# A Minibinder for the RNA Polymerase II Subunit RPB4

A tyrosine projects from one of the helices of RPB4, a subunit of RNA polymerase II, offering both an aromatic face for packing and a hydroxyl for hydrogen bonding. Around it lies the largely helical surface addressed here by a 77-residue minibinder. All structures and outcomes were computed by a predictive model, and none was measured in an assay.

Target sequence: MIFLVEFENSETLLNSEVHMLLEHRKQQNESAEEEQELSEVFMKTLNYTSRFSRFKNRETIASVRSLLLQKKFHRFELACLANLCPETADEGKALIPSLEGRFEEEELQQILDAIQTKRSFQ

Starting binder sequence: GLTLEEAARRLQEALARAERRGHTPEDFIEVISAALDFLDALEEAEEEGEEFSPEAHYAFSQGLAFIVFYLRFFENQ

Structure prediction before any mutation:
């Protein structure tokens, strides 16, 4: 009961957000008087999210989320776009088939260009 | 070990079962296990020089939510 409710209410996190959460927890562990060994699950996830993080700071992430929330993306589409940061509309539709036919090509391309611009200023 | 394609397919199947069955605790465990197998397969694929697979990483992103929930609620006790 509680397990399922908490899971369904969980915010979908980006690779960059997961990385920051796990890195913070790792730093706290390293600063403790008795450093605990971090689990295999923890370390493998940290390594993956570190490698595939597309954003360097919370301000950029918030700006991208705000941009994408203004559009008619499903929650999983928003996460995939932010995690993968495709450069072209064709690439985006290939990665996320549910986008096909829901946006004009030019509109999708403008959204993707805006994400790349935000990435360049971070 | 599994190929990256096989690991991604098994992860997708675990995710589909979880959706059909309403995300039971058993479904959760199966998704996390398949996601960890995916990460092992990814390391092996990269050592063999395989190119980036957008489809495989998309499948993993769906499993990542299960892992994060697990780390927050079961290992952070």
């Amino acid at each position: 009961m509680i397990f399922l409710v908490e899971f369904e209410n969980s915010e979908t996190l980006l690779n960059s957000e997961v990385h920051m959460l796990l890195e913070h927890r790792k730093q706290q562990n390293e600063s403790a008087e008795e450093e605990q060994e971090l689990s295999e699950v923890f370390m493998k996830t940290l390594n993956y999210t570190s490698r595939f993080s597309r954003f360097k700071n919370r301000e950029t992430i918030a700006s991208v989320r705000s941009l994408l929330l203004q559009k008619k993306f499903h929650r999983f589409e928003l996460a995939c776009l932010a995690n993968l940061c495709p450069e072209t509309a064709d690439e985006g539709k290939a990665l996320i088939p549910s986008l096909e036919g829901r946006f004009e090509e030019e509109e999708l391309q403008q959204i993707l260009d805006a994400i790349q611009t935000k990435r360049s200023f971070q | 070990g599994l190929t990256l394609e096989e690991a991604a397919r098994r992860l997708q199947e675990a995710l589909a079962r979880a959706e059909r069955r309403g995300h039971t605790p058993e479904d959760f465990i199966e998704v996390i296990s398949a996601a960890l197998d995916f990460l092992d397969a990814l390391e092996e694929a990269e050592e063999e020089g395989e190119e980036f697979s957008p489809e495989a990483h998309y499948a993993f992103s769906q499993g990542l939510a299960f892992i994060v929930f697990y780390l927050r609620f079961f290992e952070n006790q």

In the starting model, the binder's second and third helices supplied most of the contacts, and several of their side chains converged on that tyrosine, the target's Tyr48. Each step made one or two replacements in the binder and compared the result with the best design so far, called the reference.

## 1. Phe52 to Leu

The binder's Phe52, in the loop between its second and third helices, rested against the target residue that is also Phe52. With leucine in its place, binding was predicted to be poorer, and the reference stood. Leu52 only grazed the target's Tyr48, while the binder's His57 traded its packing on Tyr48 for a contact with the target's Leu84. The smaller side chain probably could not fill the space that the ring had occupied.

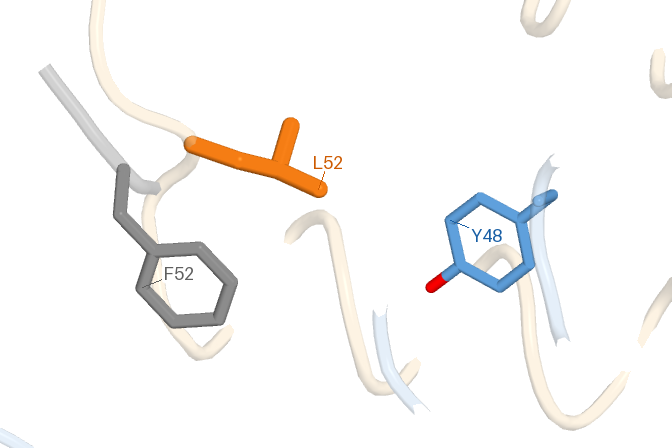
Phe52 to Leu near the target's Tyr48, with the old binder laid onto the new pose, the old side chain gray, the new one orange and target residues blue. Dashes in these pictures mark polar contacts in a single prediction; some don't hold up in repeat predictions, and the text doesn't count them.

## 2. Phe52 to Trp and His57 to Ala

The binder was altered at loop residue Phe52, which touched the target's Phe52, and at His57 in the third helix, which hydrogen-bonded to the target's Tyr48 and lay against both rings. Its predicted grip was greatly loosened, and the pair was discarded. No reliable pose emerged. Tryptophan may have crowded the site, and alanine could not supply the hydrogen bond, but the two effects could not be separated.

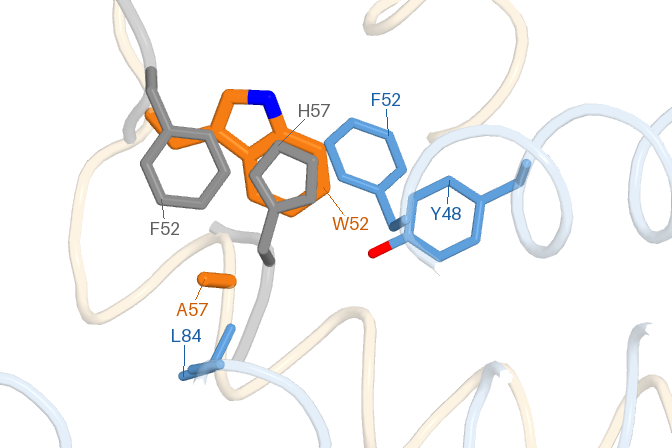
Phe52 to Trp and His57 to Ala, laid onto the earlier pose beside the target's Tyr48, Phe52 and Leu84.

## 3. Tyr58 to Ile

Tyr58, early in the binder's third helix, lay against the target's Phe76 and Cys80. Isoleucine, when placed here, shifted predicted binding favorably, and this design became the reference. Ile58 kept Cys80, gave up Phe76 and reached the target's Leu84 and Leu95; farther along, the binder's Ala65 met the target's Glu11. A compact aliphatic group apparently suited this leucine-lined patch better than a long ring with a polar tip.

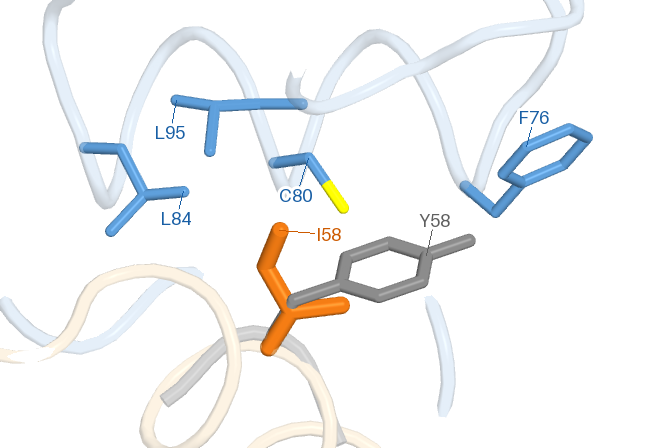
Tyr58 to Ile among the target's Phe76, Cys80, Leu84 and Leu95.

## 4. Leu64 to Pro

Leu64, midway along the binder's third helix, contacted the target's Val18 and Thr49. With proline there, binding was expected to be far poorer, and leucine was kept. The complex could not be modelled with confidence. Proline lacks the backbone amide hydrogen that a helix needs, so it probably distorted the main binding helix as well as removing a nonpolar contact.

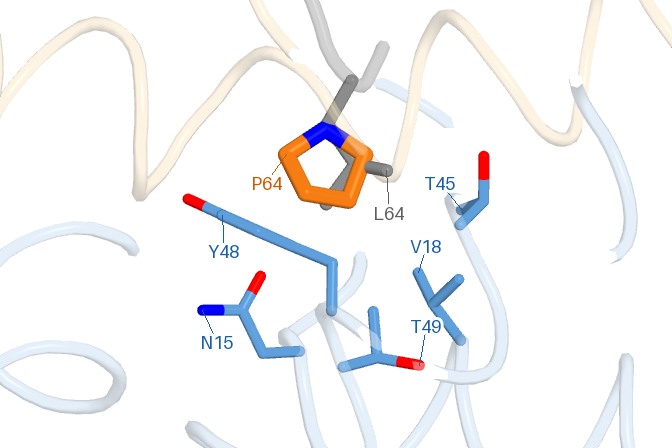
Leu64 to Pro near the target's Asn15, Val18, Thr45, Tyr48 and Thr49.

## 5. Phe69 to Tyr

A hydroxyl was added to Phe69, a third-helix residue of the binder that touched the target's Phe3, Glu6 and Phe7. The modelled grip stayed about as it was, and the reference was retained. Tyr69 kept only Phe7. Elsewhere some contacts lapsed, while the binder's Val68 and Tyr70 picked up the target's Leu13 and Val41, respectively, so losses and gains may have balanced.

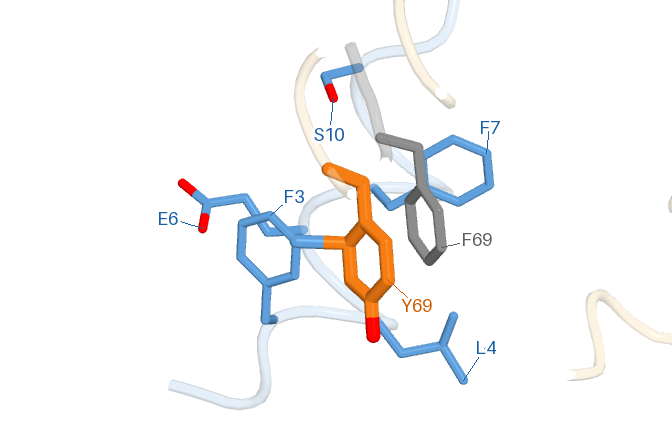
Phe69 to Tyr beside the target's Phe3, Glu6 and Phe7.

## 6. Leu64 to Gln

The binder's Leu64, seated on the target's Val18 and Thr49, was next exchanged for glutamine. This replacement shifted predicted binding unfavorably and was dropped. Gln64 merely brushed the target's Asn15, Val18, Thr45, Tyr48 and Thr49. Glutamine is comfortable in helices, so the loss suggested that this position needed nonpolar packing in addition to the regular backbone that proline would have disturbed.

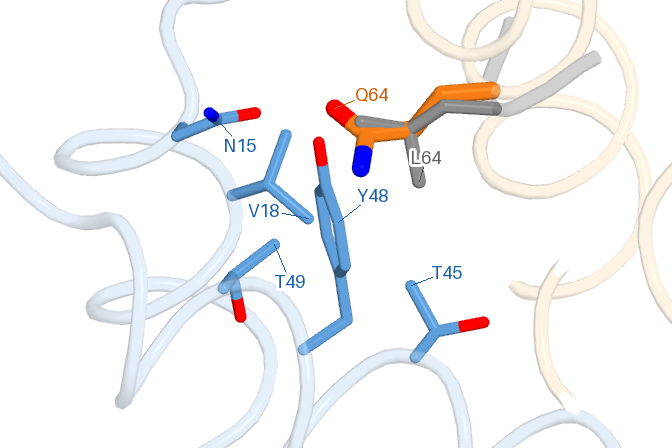
Leu64 to Gln among the target's Asn15, Val18, Thr45, Tyr48 and Thr49.

## 7. Leu42 to Ile

Leu42, in the binder's second helix, touched the target's Tyr48 and Phe52. With its isomer isoleucine, binding was predicted to be comparable, and the reference did not change. Ile42 held on to the target's Phe52 but no longer packed against Tyr48. The exact branching of this nonpolar side chain seemed to matter little.

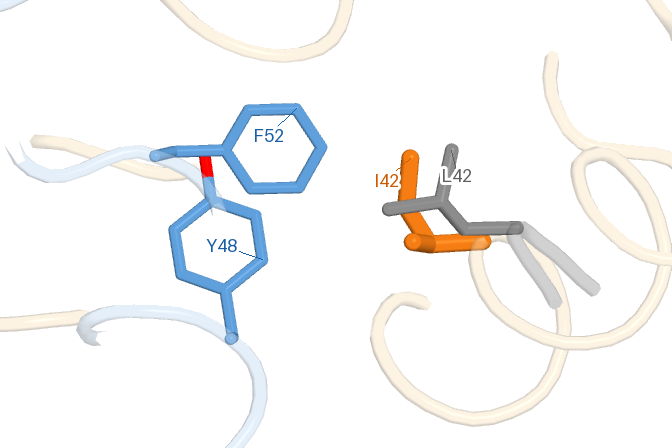
Leu42 to Ile beside the target's Tyr48 and Phe52.

## 8. Phe60 to Ile and Phe69 to Gln

The binder was altered at two rings of its third helix: Phe60, which lay on the target's Tyr48, and Phe69, which met the target's Phe3, Glu6 and Phe7. Its computed grip was severely loosened, and neither replacement was kept. The model found no dependable arrangement for the complex. Lost aromatic packing was a plausible cause, though this step alone could not say at which position.

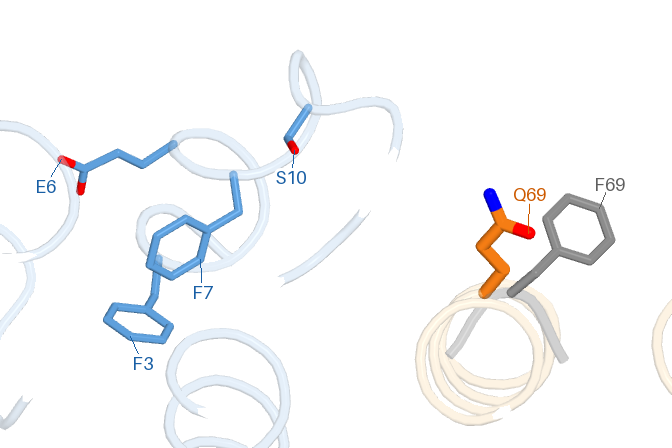
Phe69 to Gln near the target's Phe3, Glu6, Phe7 and Ser10.

## 9. Leu39 to Arg

Leu39, in the binder's second helix, nestled against the target's Lys44 and Tyr48. Arginine, when placed in the reference, shifted predicted binding sharply for the worse and was rejected. No trustworthy pose remained to inspect. The replacement probably forced a long, positively charged group into a snug contact beside a lysine of like charge.

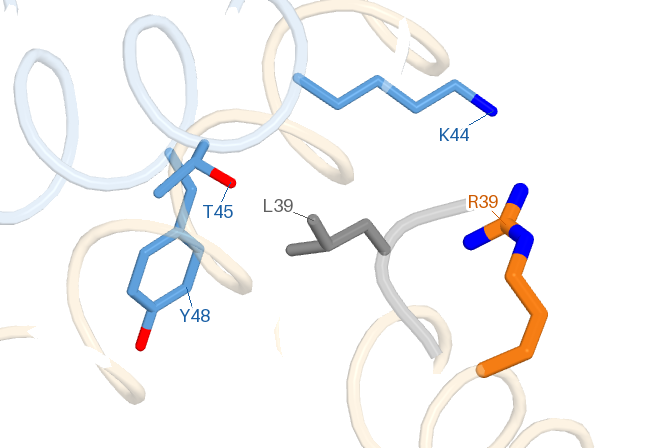
Leu39 to Arg, laid onto the earlier pose beside the target's Lys44, Thr45 and Tyr48.

## 10. Phe69 to Leu and Phe73 to Asn

Late in the binder's third helix, Phe69 touched the target's Phe3, Glu6 and Phe7, and Phe73 touched Glu6. With leucine and asparagine in their respective places, binding was expected to be comparable, and the reference stood. Leu69 still met Phe7, and Asn73 lay against Phe3. Neither ring appeared essential to covering this part of the target.

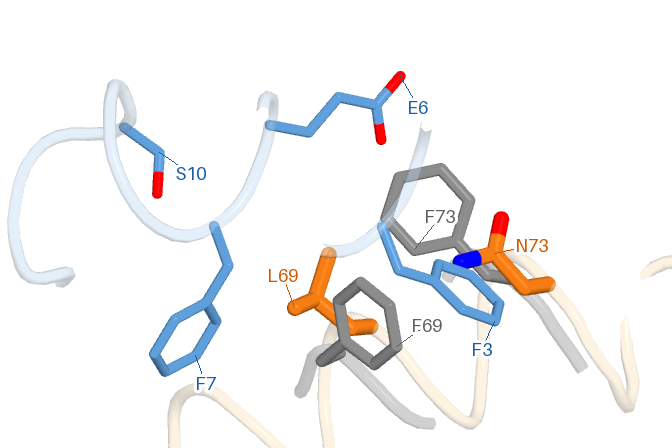
Phe69 to Leu and Phe73 to Asn near the target's Phe3, Glu6, Phe7 and Ser10.

## 11. Glu46 to Ile

The binder was altered by placing isoleucine at Glu46, a second-helix residue that formed a salt bridge with the target's Arg51. Its predicted grip was essentially unchanged, so glutamate stayed. Ile46 packed against the same arginine. Exposed salt bridges often contribute little because water competes for both charges, and nonpolar contact may have served equally well.

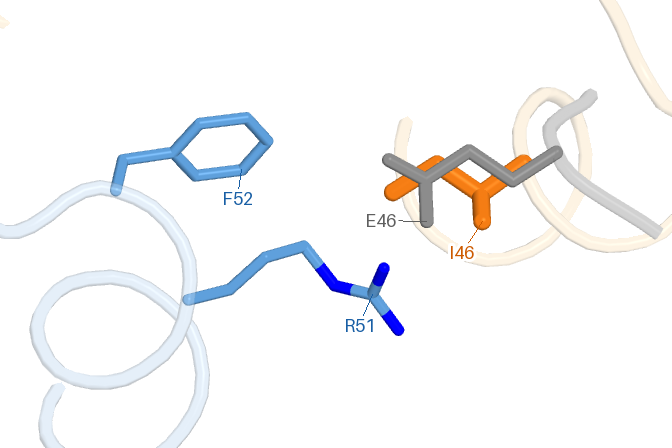
Glu46 to Ile beside the target's Arg51 and Phe52.

## 12. Ser61 to Asn and Arg72 to Glu

In the binder's third helix, Ser61 only grazed the target's Asn83, and Arg72 made faint contact with the target's Ser10 and Arg25. Asparagine at 61 and glutamate at 72, when placed together, shifted predicted binding favorably, and the variant became the reference.

Asn61 hydrogen-bonded to the target's Asn15, Tyr48 and Asn83, its amide being able both to donate and to accept. Glu72 touched Arg25 only lightly, but it put a negative charge where two positive ones had been neighbors. Either replacement could have helped, and neither was tried alone.

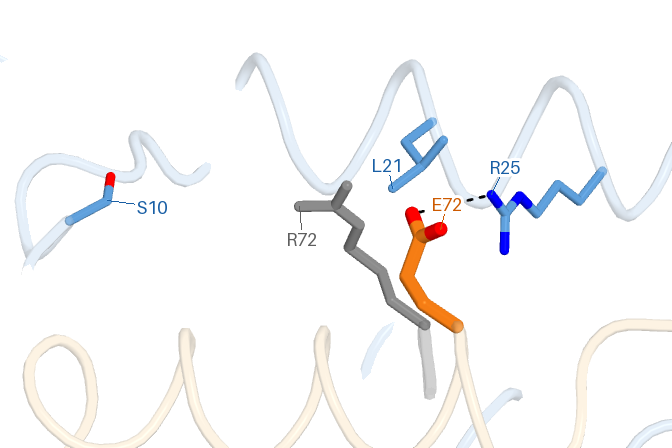
Arg72 to Glu near the target's Ser10, Leu21 and Arg25.

## 13. Leu42 to Ile and Leu71 to Phe

The binder's Leu42 lay on the target's Tyr48 and Phe52, while Leu71, in the third helix, sat among the target's Leu22, Val41 and Phe42. With both replacements made, binding was predicted to be comparable, and the pair was not adopted. Ile42 barely reached Tyr48. Phe71 kept the leucine's partners and added the target's Thr45, suggesting that this nonpolar patch had room for a ring without rewarding it.

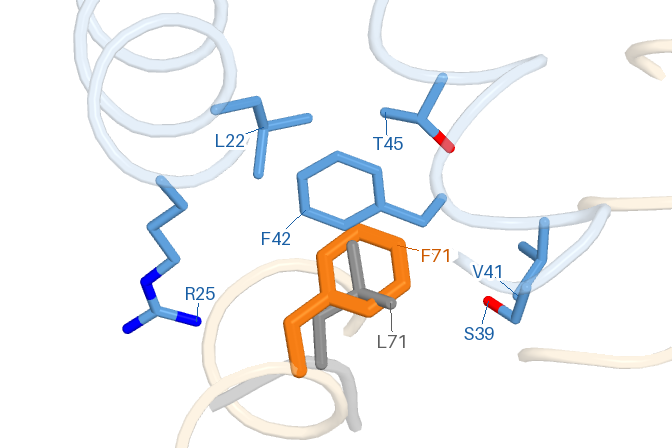
Leu71 to Phe among the target's Leu22, Val41, Phe42 and Thr45.

## 14. Phe28 to Glu

The binder was given glutamate at Phe28, a second-helix residue that had touched the target's Phe3 and Phe7 at the start but had no stable contact in the current reference. Its modelled grip remained much as it was, and phenylalanine stayed. Glu28 found no lasting partner either. The position was probably too peripheral for even this drastic chemical change to register.

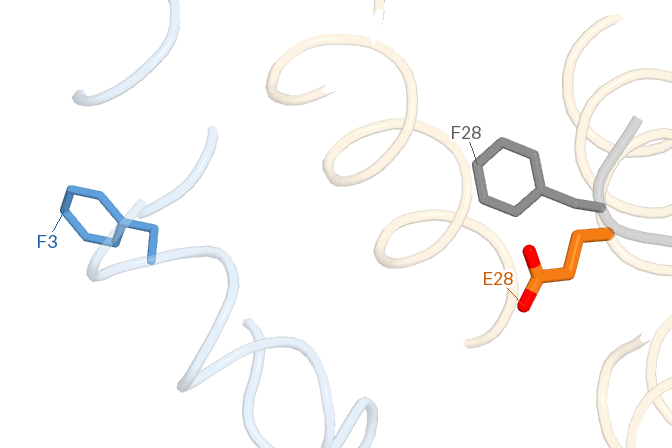
Phe28 to Glu near the target's Phe3.

## 15. Phe60 to Ile

The binder's Phe60, lying against the target's Tyr48, was now replaced on its own. Isoleucine, when placed in the reference, shifted predicted binding very unfavorably, and the ring was retained. Again no credible pose was obtained. Nonpolar character alone was evidently insufficient, and the flat ring probably fitted Tyr48 in a way that a branched chain could not. This replacement could account for the outcome of step 8, leaving the effect of Gln69 unknown.

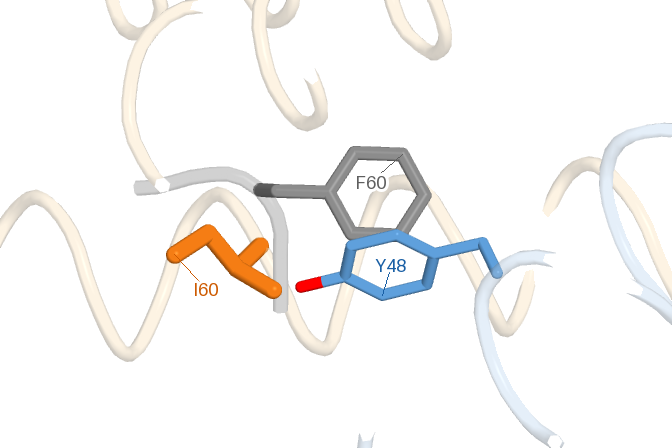
Phe60 to Ile beside the target's Tyr48.

## 16. Ser53 to Asp

Ser53, in the loop just before the binder's third helix, had no persistent contact with the target. With aspartate there, binding was predicted to be better, and this design became the reference. Asp53 made no steady contact either; far away, the binder's Val68 gained the target's Leu21 and its Asn76 lost the target's Arg25. The contacts did not explain the gain, although a negative charge at the start of a helix can stabilize it.

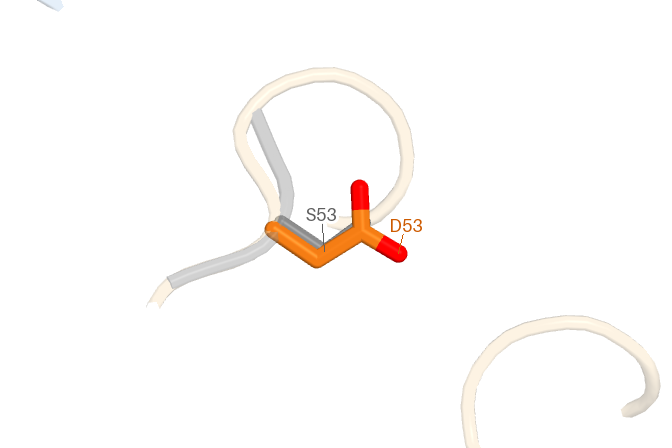
Ser53 to Asp, with no target residue close enough to be drawn.

## The resulting design

The best design overall carried four replacements: Ser53 to Asp, Tyr58 to Ile, Ser61 to Asn and Arg72 to Glu.

Final binder sequence: GLTLEEAARRLQEALARAERRGHTPEDFIEVISAALDFLDALEEAEEEGEEFDPEAHIAFNQGLAFIVFYLEFFENQ

Its predicted binding was far better than that of the starting design, and its interface was modelled with confidence. In this model the binder's Asn61 hydrogen-bonded to the target's Asn15 and Tyr48, and its Glu72 formed a salt bridge with the target's Arg25.

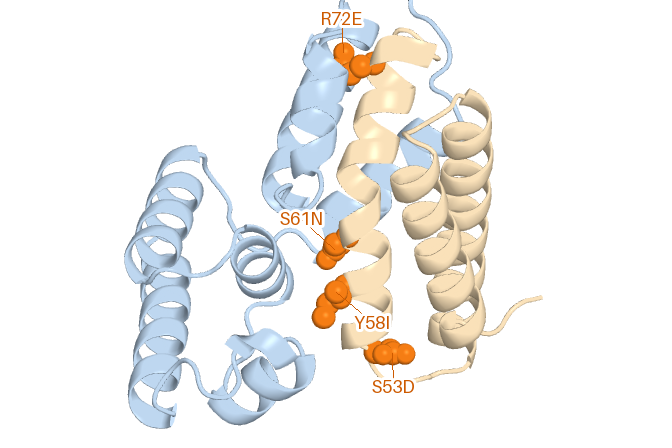
The whole final complex, with the target pale blue, the binder pale orange and the side chains that differ from the start shown as orange spheres.

## What the target asks of a binder

The predictions favored close enclosure of the target's Tyr48 by the binder: an aromatic ring at 60, leucine at 39 and a hydrogen-bonding histidine at 57, although that histidine was never replaced alone. They also favored phenylalanine at binder position 52, isoleucine at 58 against the target's Cys80 and Leu84, and leucine at 64 against the target's Val18. Among polar residues, they preferred Asp53 in the binder's loop and the combination of Asn61 and Glu72, facing the target's asparagines and Arg25, respectively.

Binder positions 28, 42, 46, 69, 71 and 73 accepted certain alternatives with little predicted change. The predictions argued against a smaller aliphatic residue at 52 or 60, a positive charge at 39 beside the target's Lys44, and a polar or helix-breaking residue at 64.